# Mutating a nanobody against a Georgenia DUF4262 protein

The surface covered by the nanobody, on a DUF4262 domain-containing protein from Georgenia, comprised an exposed β-strand, neighbouring helices and a loop near the N-terminus. The target sequence may represent one domain of the protein. Structures and outcomes alike came from structure prediction, and no binding was measured.

Target sequence: MCWKCDGWSDEDIRKWFLDTIQAVGWAVCGVERGPNSPPFSYTVGLTRFHDHPELVMSGLDGPDAQPLLDELATHVREGHRYRAGDVITSFSSHRYQVLRVNNPRRLAMAQEIYGLRGARQVNGLQVVWSNHAGQWPWDPGWAEGRRTQELFGRPFPAAA

Starting nanobody: QVQLQESGGGLVQPGGSLRLSCAASGRTSSIISMSWFRQAPGKEREFVAVANLRPDRTFYADSVQGRFTVSRDDAKNTVYLQMNSLKPEDTAVYYCAILRVGSGHYLYIYWGQGTQVTVSA

Predicted structure:
């Protein structure tokens, strides 16, 4: 295996993001499951081109989260604006709730691309998914196999 | 899919040395960066070192510059962190992290499970 052929400089990584965002409208960064942290994925590009916080999903492996993030990002490109407190029922059998991301530094690639050189503060919204029983991660009986859905912000009261 | 296996942690006296290893397996041909991070109890995870392949450069956090050296064995898809002149403040769980490019507009970050390094008198 030749890492020399595949390795990138910091400038190559930045160029990849900028080229990708220009061509597609956003990139998706997947942080895979760690020892004590569930996986999460987020968009990079909505801040600059659509004046919208980046979207985050947690507790799903990349291949499961990516199509959902692409669908939501497409709605943003088409003019929709998601806000903390929104409940989404329109594109899947799951329900979703939108939370404000309290620590946007968790979105490390978005911060790198925009935070120092992009002239815009990078914010995030987490799209929290319900399990197949319709429960939220903060509900006492919540389970979905061994998945843990990390919350990046404070949930709204369980009225929804 | 990429799997990471760290090893080489342990207990060592101040002034001592350890060598950490991080072996990558799976889709290793699309790895574009490999780095070391650490997390001490009650602190945020912090950058330690990176082995960028292009240009062929390494970068280090100021706190470890001159004491730690990152190197790699391309045939084994393994990166090493040689830690010399260890201090109690180096005590942490050390994580290997990689960046891999997927198809289309996707980029993946993988974290190893971590290896404990304890520096105590």
């Amino acid at each position: 295996m030749c890492w020399k052929c595949d390795g990138w400089s910091d400038e190559d990584i930045r160029k990849w993001f900028l080229d990708t965002i220009q061509a597609v409208g956003w990139a998706v960064c997947g942080v895979e499951r760690g020892p004590n942290s569930p996986p999460f994925s987020y968009t990079v590009g909505l801040t600059r081109f659509h004046d919208h916080p980046e979207l985050v999903m947690s507790g799903l492996d990349g291949p499961d989260a990516q199509p959902l993030l692409d669908e939501l990002a497409t709605h943003v490109r088409e003019g929709h604006r998601y806000r903390a407190g929104d409940v989404i029922t329109s594109f899947s059998s799951h329900r979703y709730q939108v939370l404000r991301v309290n620590n946007p530094r968790r979105l490390a690639m978005a911060q790198e691309i925009y935070g120092l050189r992009g002239a815009r503060q990078v914010n995030g919204l987490q799209v929290v998914w319900s399990n197949h029983a319709g429960q939220w991660p903060w509900d006492p009986g919540w389970a979905e196999g061994r998945r843990t859905q990390e919350l990046f912000g404070r949930p709204f009261p369980a009225a929804a | 899919q990429v799997q990471l296996q760290e090893s080489g942690g342990g207990l060592v006296q101040p002034g001592g040395s350890l060598r950490l290893s991080c072996a990558a397996s799976g889709r290793t041909s699309s790895i574009i960066s490999m780095s070391w991070f650490r997390q001490a109890p009650g602190k945020e995870r912090e950058f330690v070192a990176v082995a960028n392949l292009r240009p062929d450069r390494t970068f280090y956090a100021d706190s470890v510059q001159g004491r730690f050296t990152v190197s790699r064995d391309d045939a084994k898809n393994t990166v090493y962190l040689q830690m010399n002149s260890l201090k109690p403040e180096d005590t942490a769980v050390y994580y290997c992290a990689i960046l891999r490019v997927g198809s289309g507009h996707y980029l993946y970050i993988y974290w190893g499970q971590g290896t404990q390094v304890t520096v105590s008198a």

Numbering is sequential along each chain and follows no antibody scheme. Initially, the binder's CDR3 ran alongside the target strand, with His105, Leu107 and Ile109 hydrogen-bonding through their backbones to target Val28, Gly30 and Glu32. Each round mutated the current lead, the best design up to that point, and was compared with it.

## Round 1: I31L+Y110P

I31L+Y110P gave a large predicted loss. Binder Ile31, in CDR1, had only grazed target Asp6, whereas Tyr110 had rested against target Glu32. The variant could not be placed reliably. Proline may have distorted the end of the paired strand, although the mutations were not separated.

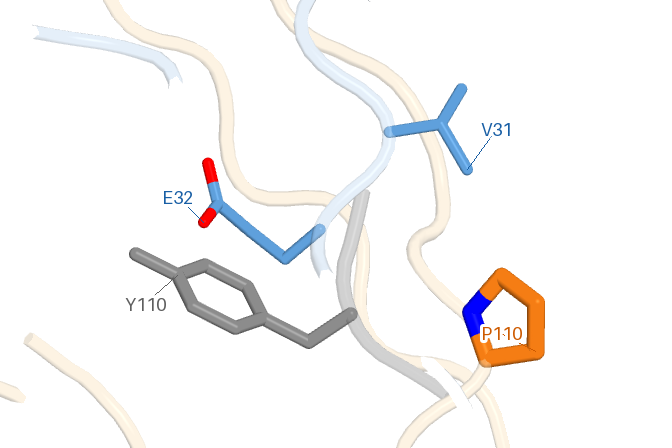
Y110P overlaid on the earlier pose near target Val31 and Glu32, with the old side chain gray, the new one orange and target residues blue. These views use one predicted model apiece and draw its polar contacts as dashes; the text goes by what most predictions agree on, which may be fewer bonds.

## Round 2: Y108L

With Y108L, computed binding went down sharply. The CDR3 tyrosine had lain against target Gln66 and hydrogen-bonded to it. Leucine has no hydroxyl to make that bond, which may have mattered in this setting, and no dependable complex emerged.

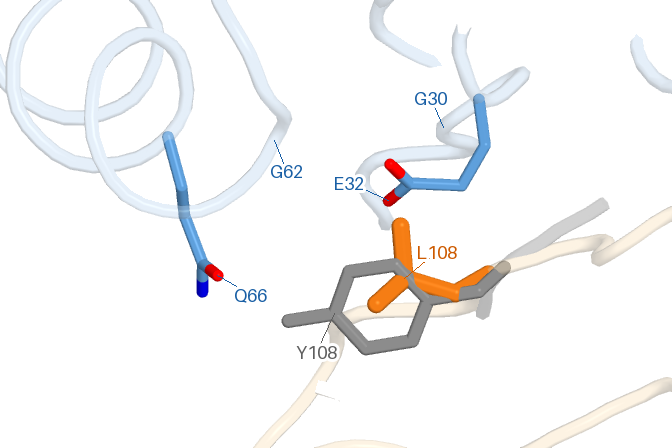
Y108L with target Gly30, Glu32, Gly62 and Gln66.

## Round 3: Y106L

Y106L was far inferior by the score. Binder Tyr106 had contacted target Val28 and Gln66 and hydrogen-bonded to Asp70. With leucine the binding mode became uncertain, perhaps because nothing compensated for the missing polar link. The starting design remained the current lead.

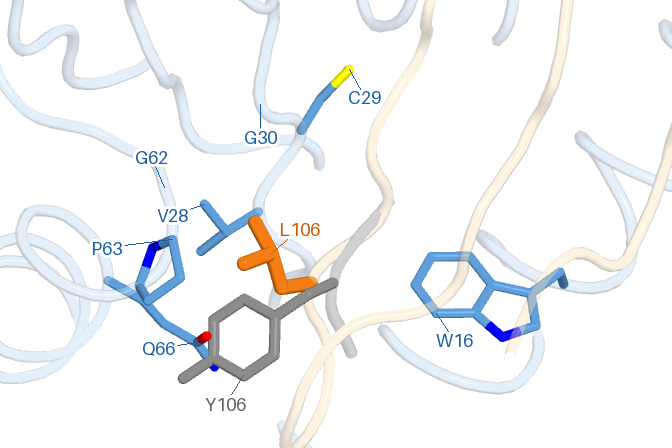
Y106L among target Trp16, Val28, Gly62, Pro63 and Gln66.

## Round 4: L99F+Y106L+Y108L

L99F+Y106L+Y108L produced a predicted gain and became the current lead. The nanobody shifted on the target. Its Phe99 kept the leucine's contact with target Ile13 but not Met109. Leu106 gave up the bond to target Asp70, retained Val28 and Gln66, and reached Gly62 and Pro63, while Leu108 moved from Gln66 to Gly30 and Glu32. Elsewhere, binder Gln1 gained a hydrogen bond to target Asp61, and binder Arg54 lost its salt bridge to Asp12.

Each tyrosine replacement had been harmful alone, so their effects depended on context. The smaller side chains may have suited the shifted pose, but their contribution could not be separated from that of Phe99.

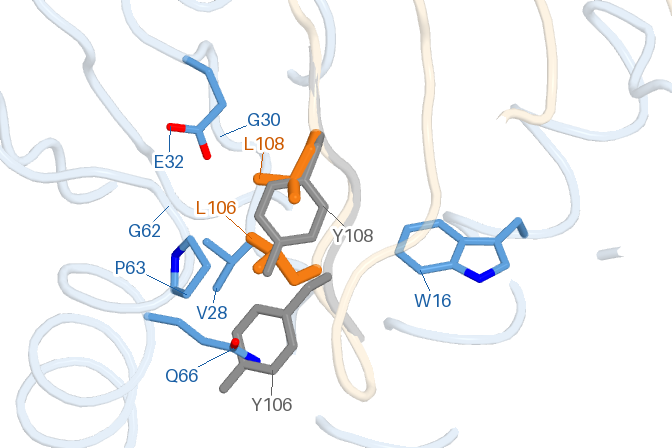
Y106L and Y108L with target Val28, Gly30, Glu32, Pro63 and Gln66.

## Round 5: R57Y+L108F

R57Y+L108F brought a large predicted loss, with no trustworthy pose. In CDR2, Arg57 had been only marginally in touch with target Asp6, while Leu108 had fitted against target Gly30 and Glu32. A rigid ring may have crowded the strand in this pose, or the removal of a positive charge near acidic residues may have been responsible.

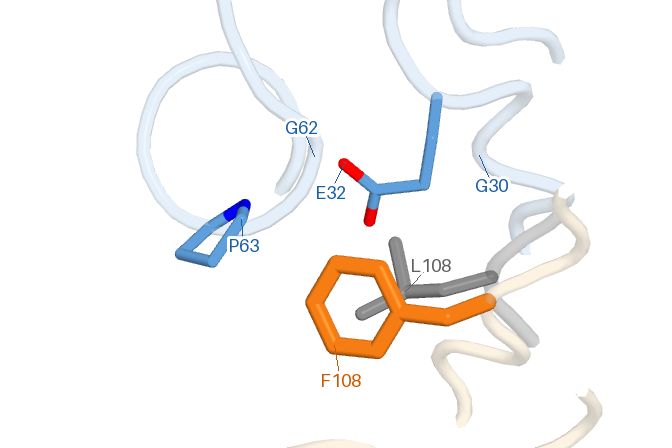
L108F beside target Gly30, Glu32, Gly62 and Pro63.

## Round 6: R57H+L107R

Computed binding fell steeply with R57H+L107R, and the complex was unresolved. Besides changing the peripheral Arg57, this variant replaced a leucine that had nestled against target Trp16 and Phe17 while pairing with the backbone of Val28 and Gly30. Burying a charge against those aromatic rings would plausibly be costly.

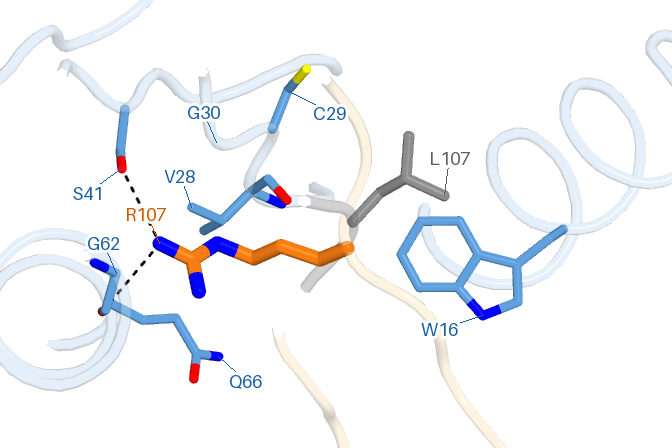
L107R with target Trp16, Val28, Gly30 and Gln66.

## Round 7: F59L+F99P+L107F

F59L+F99P+L107F was much inferior by the score and had no settled placement. Binder Phe59 had made no lasting contact, Phe99 had leaned on target Ile13, and Leu107 had occupied the Trp16–Phe17 patch. Proline could have disturbed the base of CDR3, and phenylalanine, though hydrophobic, could have been the wrong shape for the patch.

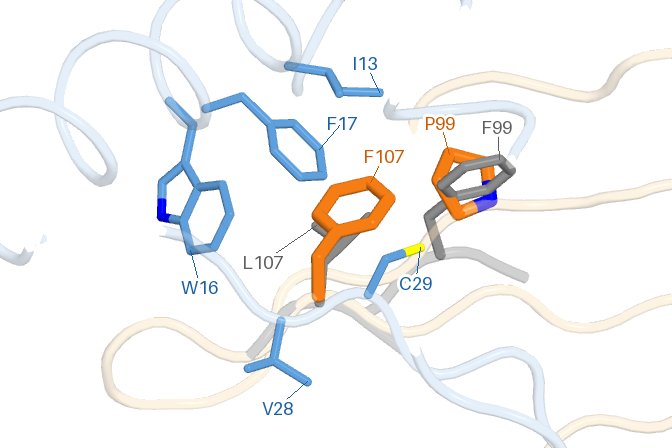
L107F and F99P near target Ile13, Trp16 and Phe17.

## Round 8: S33F

S33F led to a predicted loss. The CDR1 serine had no persistent partner, whereas phenylalanine reached target Gly7, Trp8 and Ile13. Meanwhile the bond between binder Gln1 and target Asp61 disappeared. These changes did not clearly explain the result, but added hydrophobic contact was evidently no guarantee of improvement.

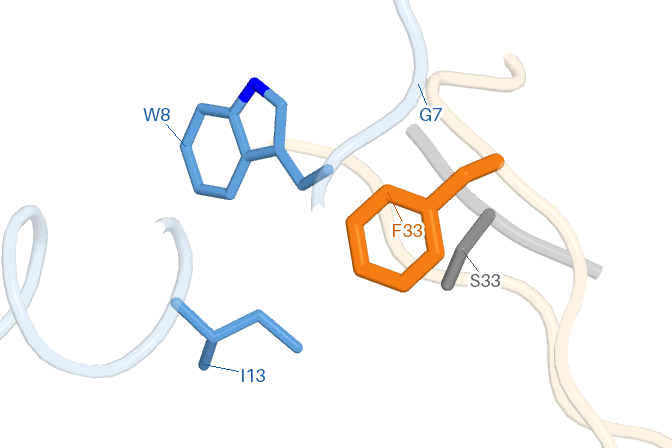
S33F with target Gly7, Trp8 and Ile13.

## Round 9: I32V+L107P

For I32V+L107P, computed binding went down by a wide margin, leaving the pose in doubt. Valine shortened a CDR1 side chain that had touched target Trp8. Proline at 107 removed the backbone NH used in strand pairing, along with the leucine that had met target Trp16 and Phe17, and was probably the more disruptive change.

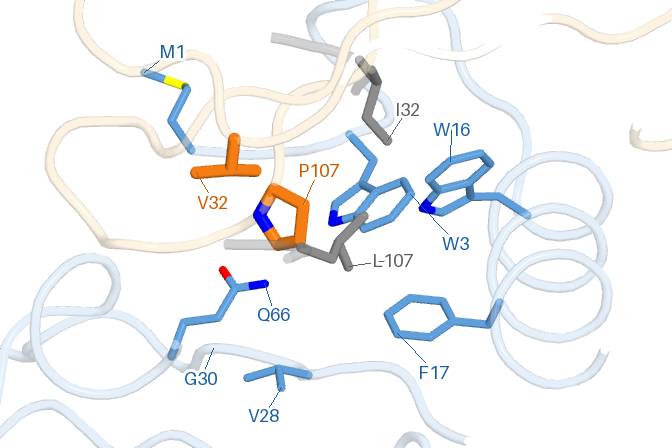
L107P and I32V with target Trp3, Trp16, Phe17, Val28 and Gly30.

## Round 10: R100Q+G102S

R100Q+G102S was superior by the score and was carried forward. Neither arginine nor glutamine at binder position 100 engaged the target consistently. Ser102 brushed target Pro63, where glycine had no stable contact, and binder Gln1 lost its bond to target Asp61. The contacts offered little explanation, although replacing glycine might have steadied CDR3.

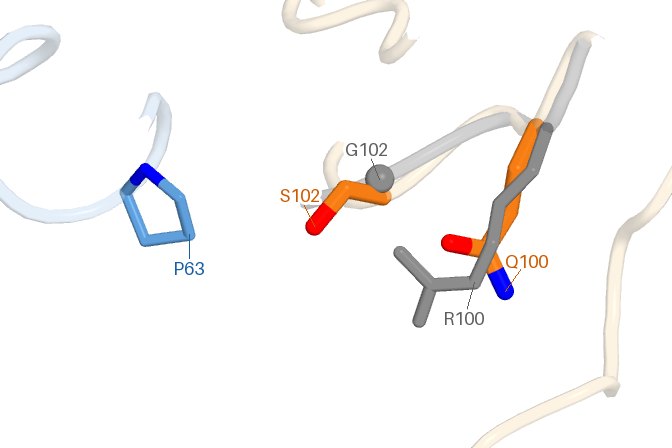
G102S and R100Q with target Pro63.

## Round 11: N52R+P55M+L107Q

A large predicted loss followed N52R+P55M+L107Q, for which no credible arrangement was found. In the current lead, CDR2 residue Asn52 had hydrogen-bonded to target Asp10, and Pro55 had lain against Asp12. Glutamine at 107 offered a polar amide to the target's Trp16–Phe17 patch, a likely mismatch, though the CDR2 changes could also have contributed.

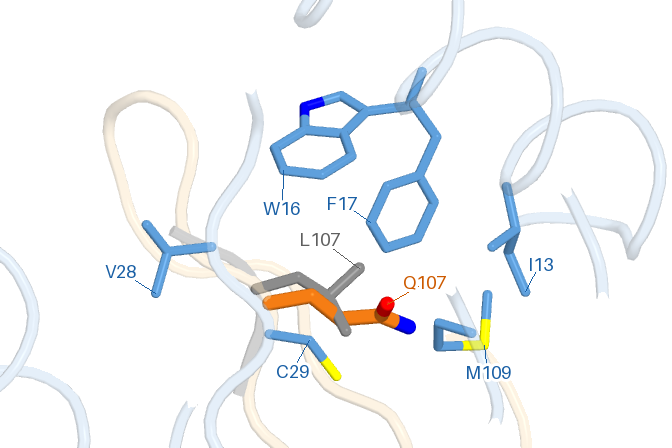
L107Q near target Ile13, Trp16, Phe17 and Met109.

## Round 12: G104N

G104N made computed binding go up, and the variant became the current lead. The CDR3 glycine had skimmed target Trp16 and Thr20, and asparagine added only a light touch on Val24. Next door, binder His105 gained packing against target Gln66, while Leu106 lost Gly62. The benefit may therefore have come from a small adjustment of the loop.

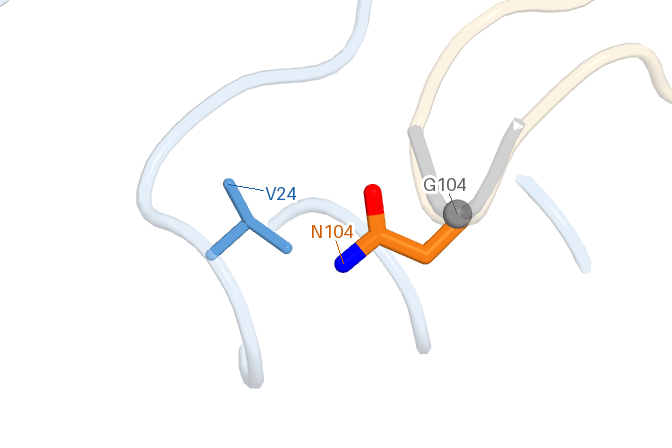
G104N beside target Val24.

## Round 13: L106Y+L107R

L106Y+L107R proved far inferior by the score, and its position on the target was indeterminate. It restored tyrosine where binder Leu106 had contacted target Val28, Pro63 and Gln66, and again put arginine at the site facing Trp16 and Phe17. The charge was a likely liability, so the round said little about tyrosine itself.

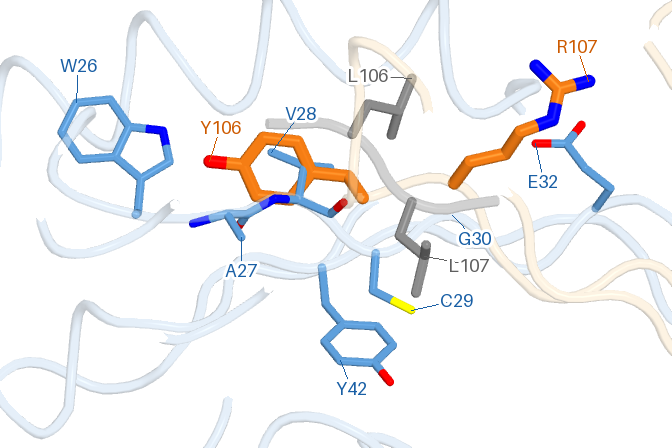
L106Y and L107R overlaid on the earlier pose, with target Trp26, Val28, Gly30 and Glu32.

## Round 14: H105Y

H105Y caused a large predicted loss. Like histidine, tyrosine touched target Val24 and Asp70, hydrogen-bonded to Asp70 and paired with the Val28 backbone. It also reached Thr20, but no longer packed against or bonded to Gln66. Binder Ser103 lost its own hydrogen bond to Gln66, while Val101 gained contact with target Trp8. The compact imidazole thus appeared to support a polar network around Gln66 that the longer phenol could not.

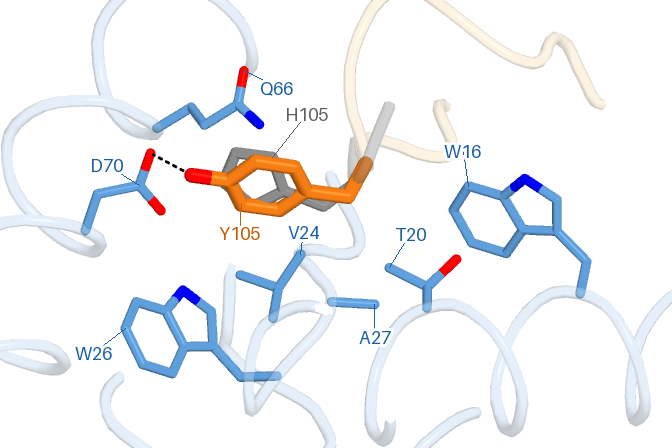
H105Y with target Thr20, Val24, Gln66 and Asp70.

## Round 15: F59N+N104I+L108H

Computed binding dropped markedly with F59N+N104I+L108H, and the pose could not be trusted. Binder Phe59 had no regular partner, Asn104 had lightly touched target Trp16, Thr20 and Val24, and Leu108 had rested on Gly30, Glu32 and Pro63. Branched isoleucine may have strained the loop, or histidine may have fitted less well than leucine.

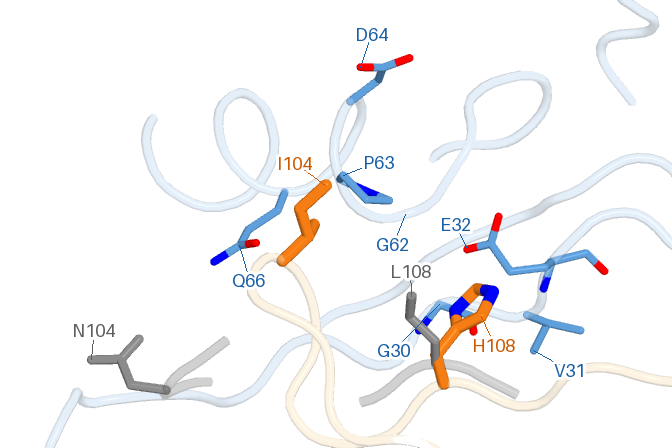
L108H and N104I overlaid on the earlier pose, near target Gly30, Glu32, Pro63 and Gln66.

## Round 16: F59H+F99V+I109H

F59H+F99V+I109H was inferior by the score. Binder position 59 still had no sustained contact, and Val99 lacked the phenylalanine's contact with target Ile13. His109 preserved the backbone bonds to target Gly30 and Glu32 but lost the isoleucine's packing on Cys29 and Val31. The pose shifted, bringing binder Asn52 against target Gly7 and Val101 against Trp8. Strand pairing apparently could not make up for the lost hydrophobic contacts.

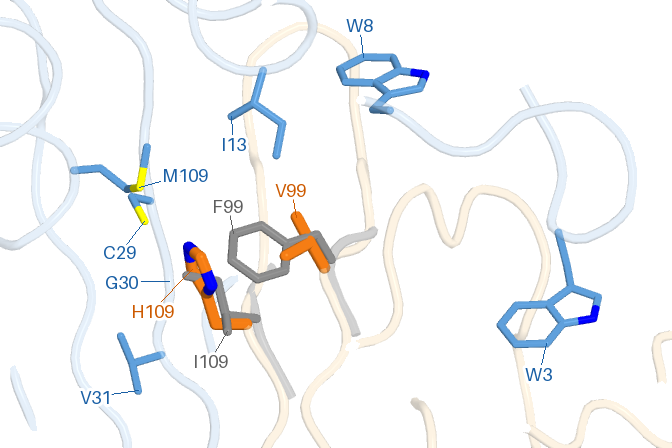
I109H and F99V with target Ile13, Cys29, Gly30 and Val31.

## Round 17: N52D+L107Y

N52D+L107Y resulted in a large predicted loss. Binder Asn52 had loosely bordered target Gly7, Trp8, Ser9 and Asp12, and aspartate hydrogen-bonded to the Gly7 backbone. Tyr107 retained the leucine's contacts with target Trp16 and Phe17 and its strand pairing. Binder Leu108 lost target Glu32, while Gln1 met Asp61. The contacts left the size of the loss unexplained, though a bulky ring at 107 or a new negative charge near Asp12 might have contributed.

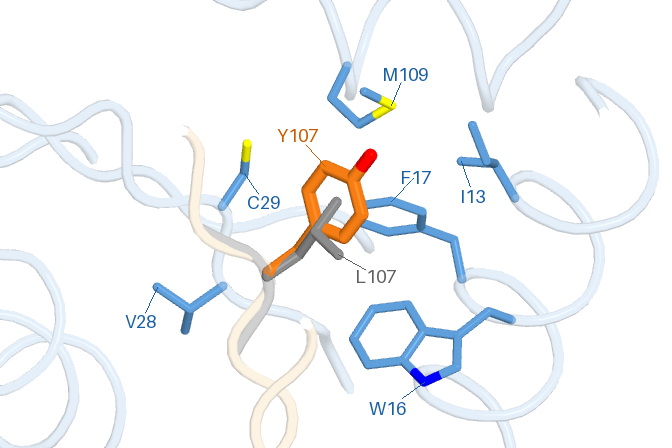
L107Y with target Ile13, Trp16, Phe17 and Val28.

## Round 18: L107P

With L107P, computed binding went down greatly and no reliable complex formed. This change alone was therefore enough to undo the predicted interface. Proline presumably interrupted pairing with target Val28 and Gly30 and could not reach Trp16 and Phe17 as leucine had.

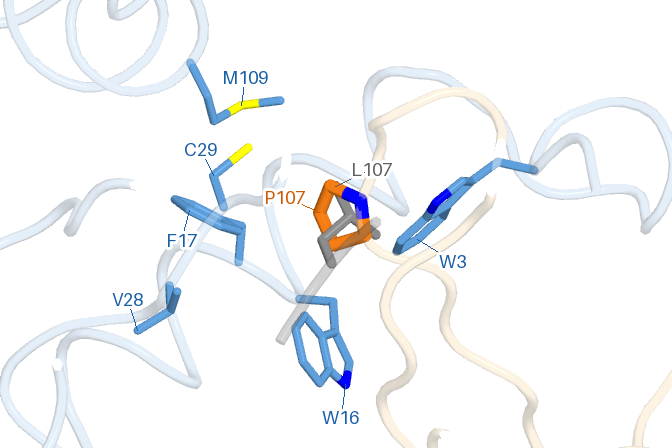
L107P with target Trp16, Phe17, Val28 and Cys29.

## The resulting design

The best design came from round 12 and carried L99F+R100Q+G102S+G104N+Y106L+Y108L. It was far superior to the start by the score, and its interface was predicted with confidence.

Final nanobody: QVQLQESGGGLVQPGGSLRLSCAASGRTSSIISMSWFRQAPGKEREFVAVANLRPDRTFYADSVQGRFTVSRDDAKNTVYLQMNSLKPEDTAVYYCAIFQVSSNHLLLIYWGQGTQVTVSA

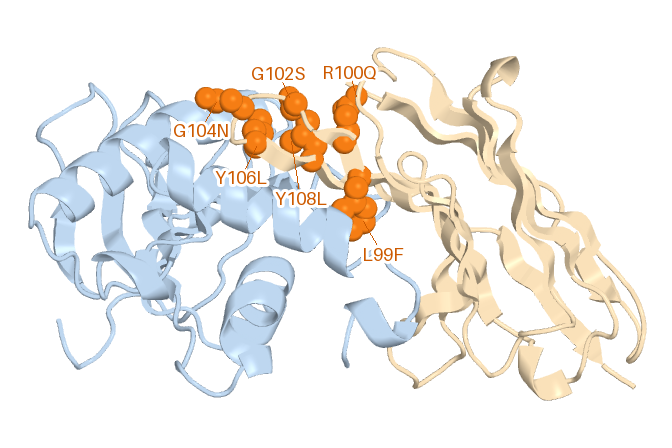
The final complex, with the target pale blue, the binder pale orange and side chains that differ from the start as orange spheres.

## What the predictions favored

The predictions favored a CDR3 that paired with target Val28, Gly30 and Glu32 through binder positions 105, 107 and 109. Histidine suited 105, where it bonded to target Gln66 and Asp70, with Ser103 also engaging Gln66. Leucine suited 107, against target Trp16 and Phe17. Every variant that replaced it fared much worse, although only proline was tested alone. Hydrophobic side chains appeared preferable at 109, against target Cys29 and Val31, and at 99, against Ile13. Leucines at 106 and 108, flanking target Pro63, were favored when introduced together with Phe99, but not singly in the starting design.

Around this core, binder Ile32 met target Ile13, Phe47 met Trp8, Val101 met Trp16, Tyr110 met Glu32 and Gln113 met Pro35, while Arg57 formed a salt bridge with Asp12. Small polar residues were accommodated at 102 and 104. The predictions argued against proline in the paired strand, tyrosine at 105 and phenylalanine at 33, and, less conclusively, against charged, polar or aromatic side chains at 107.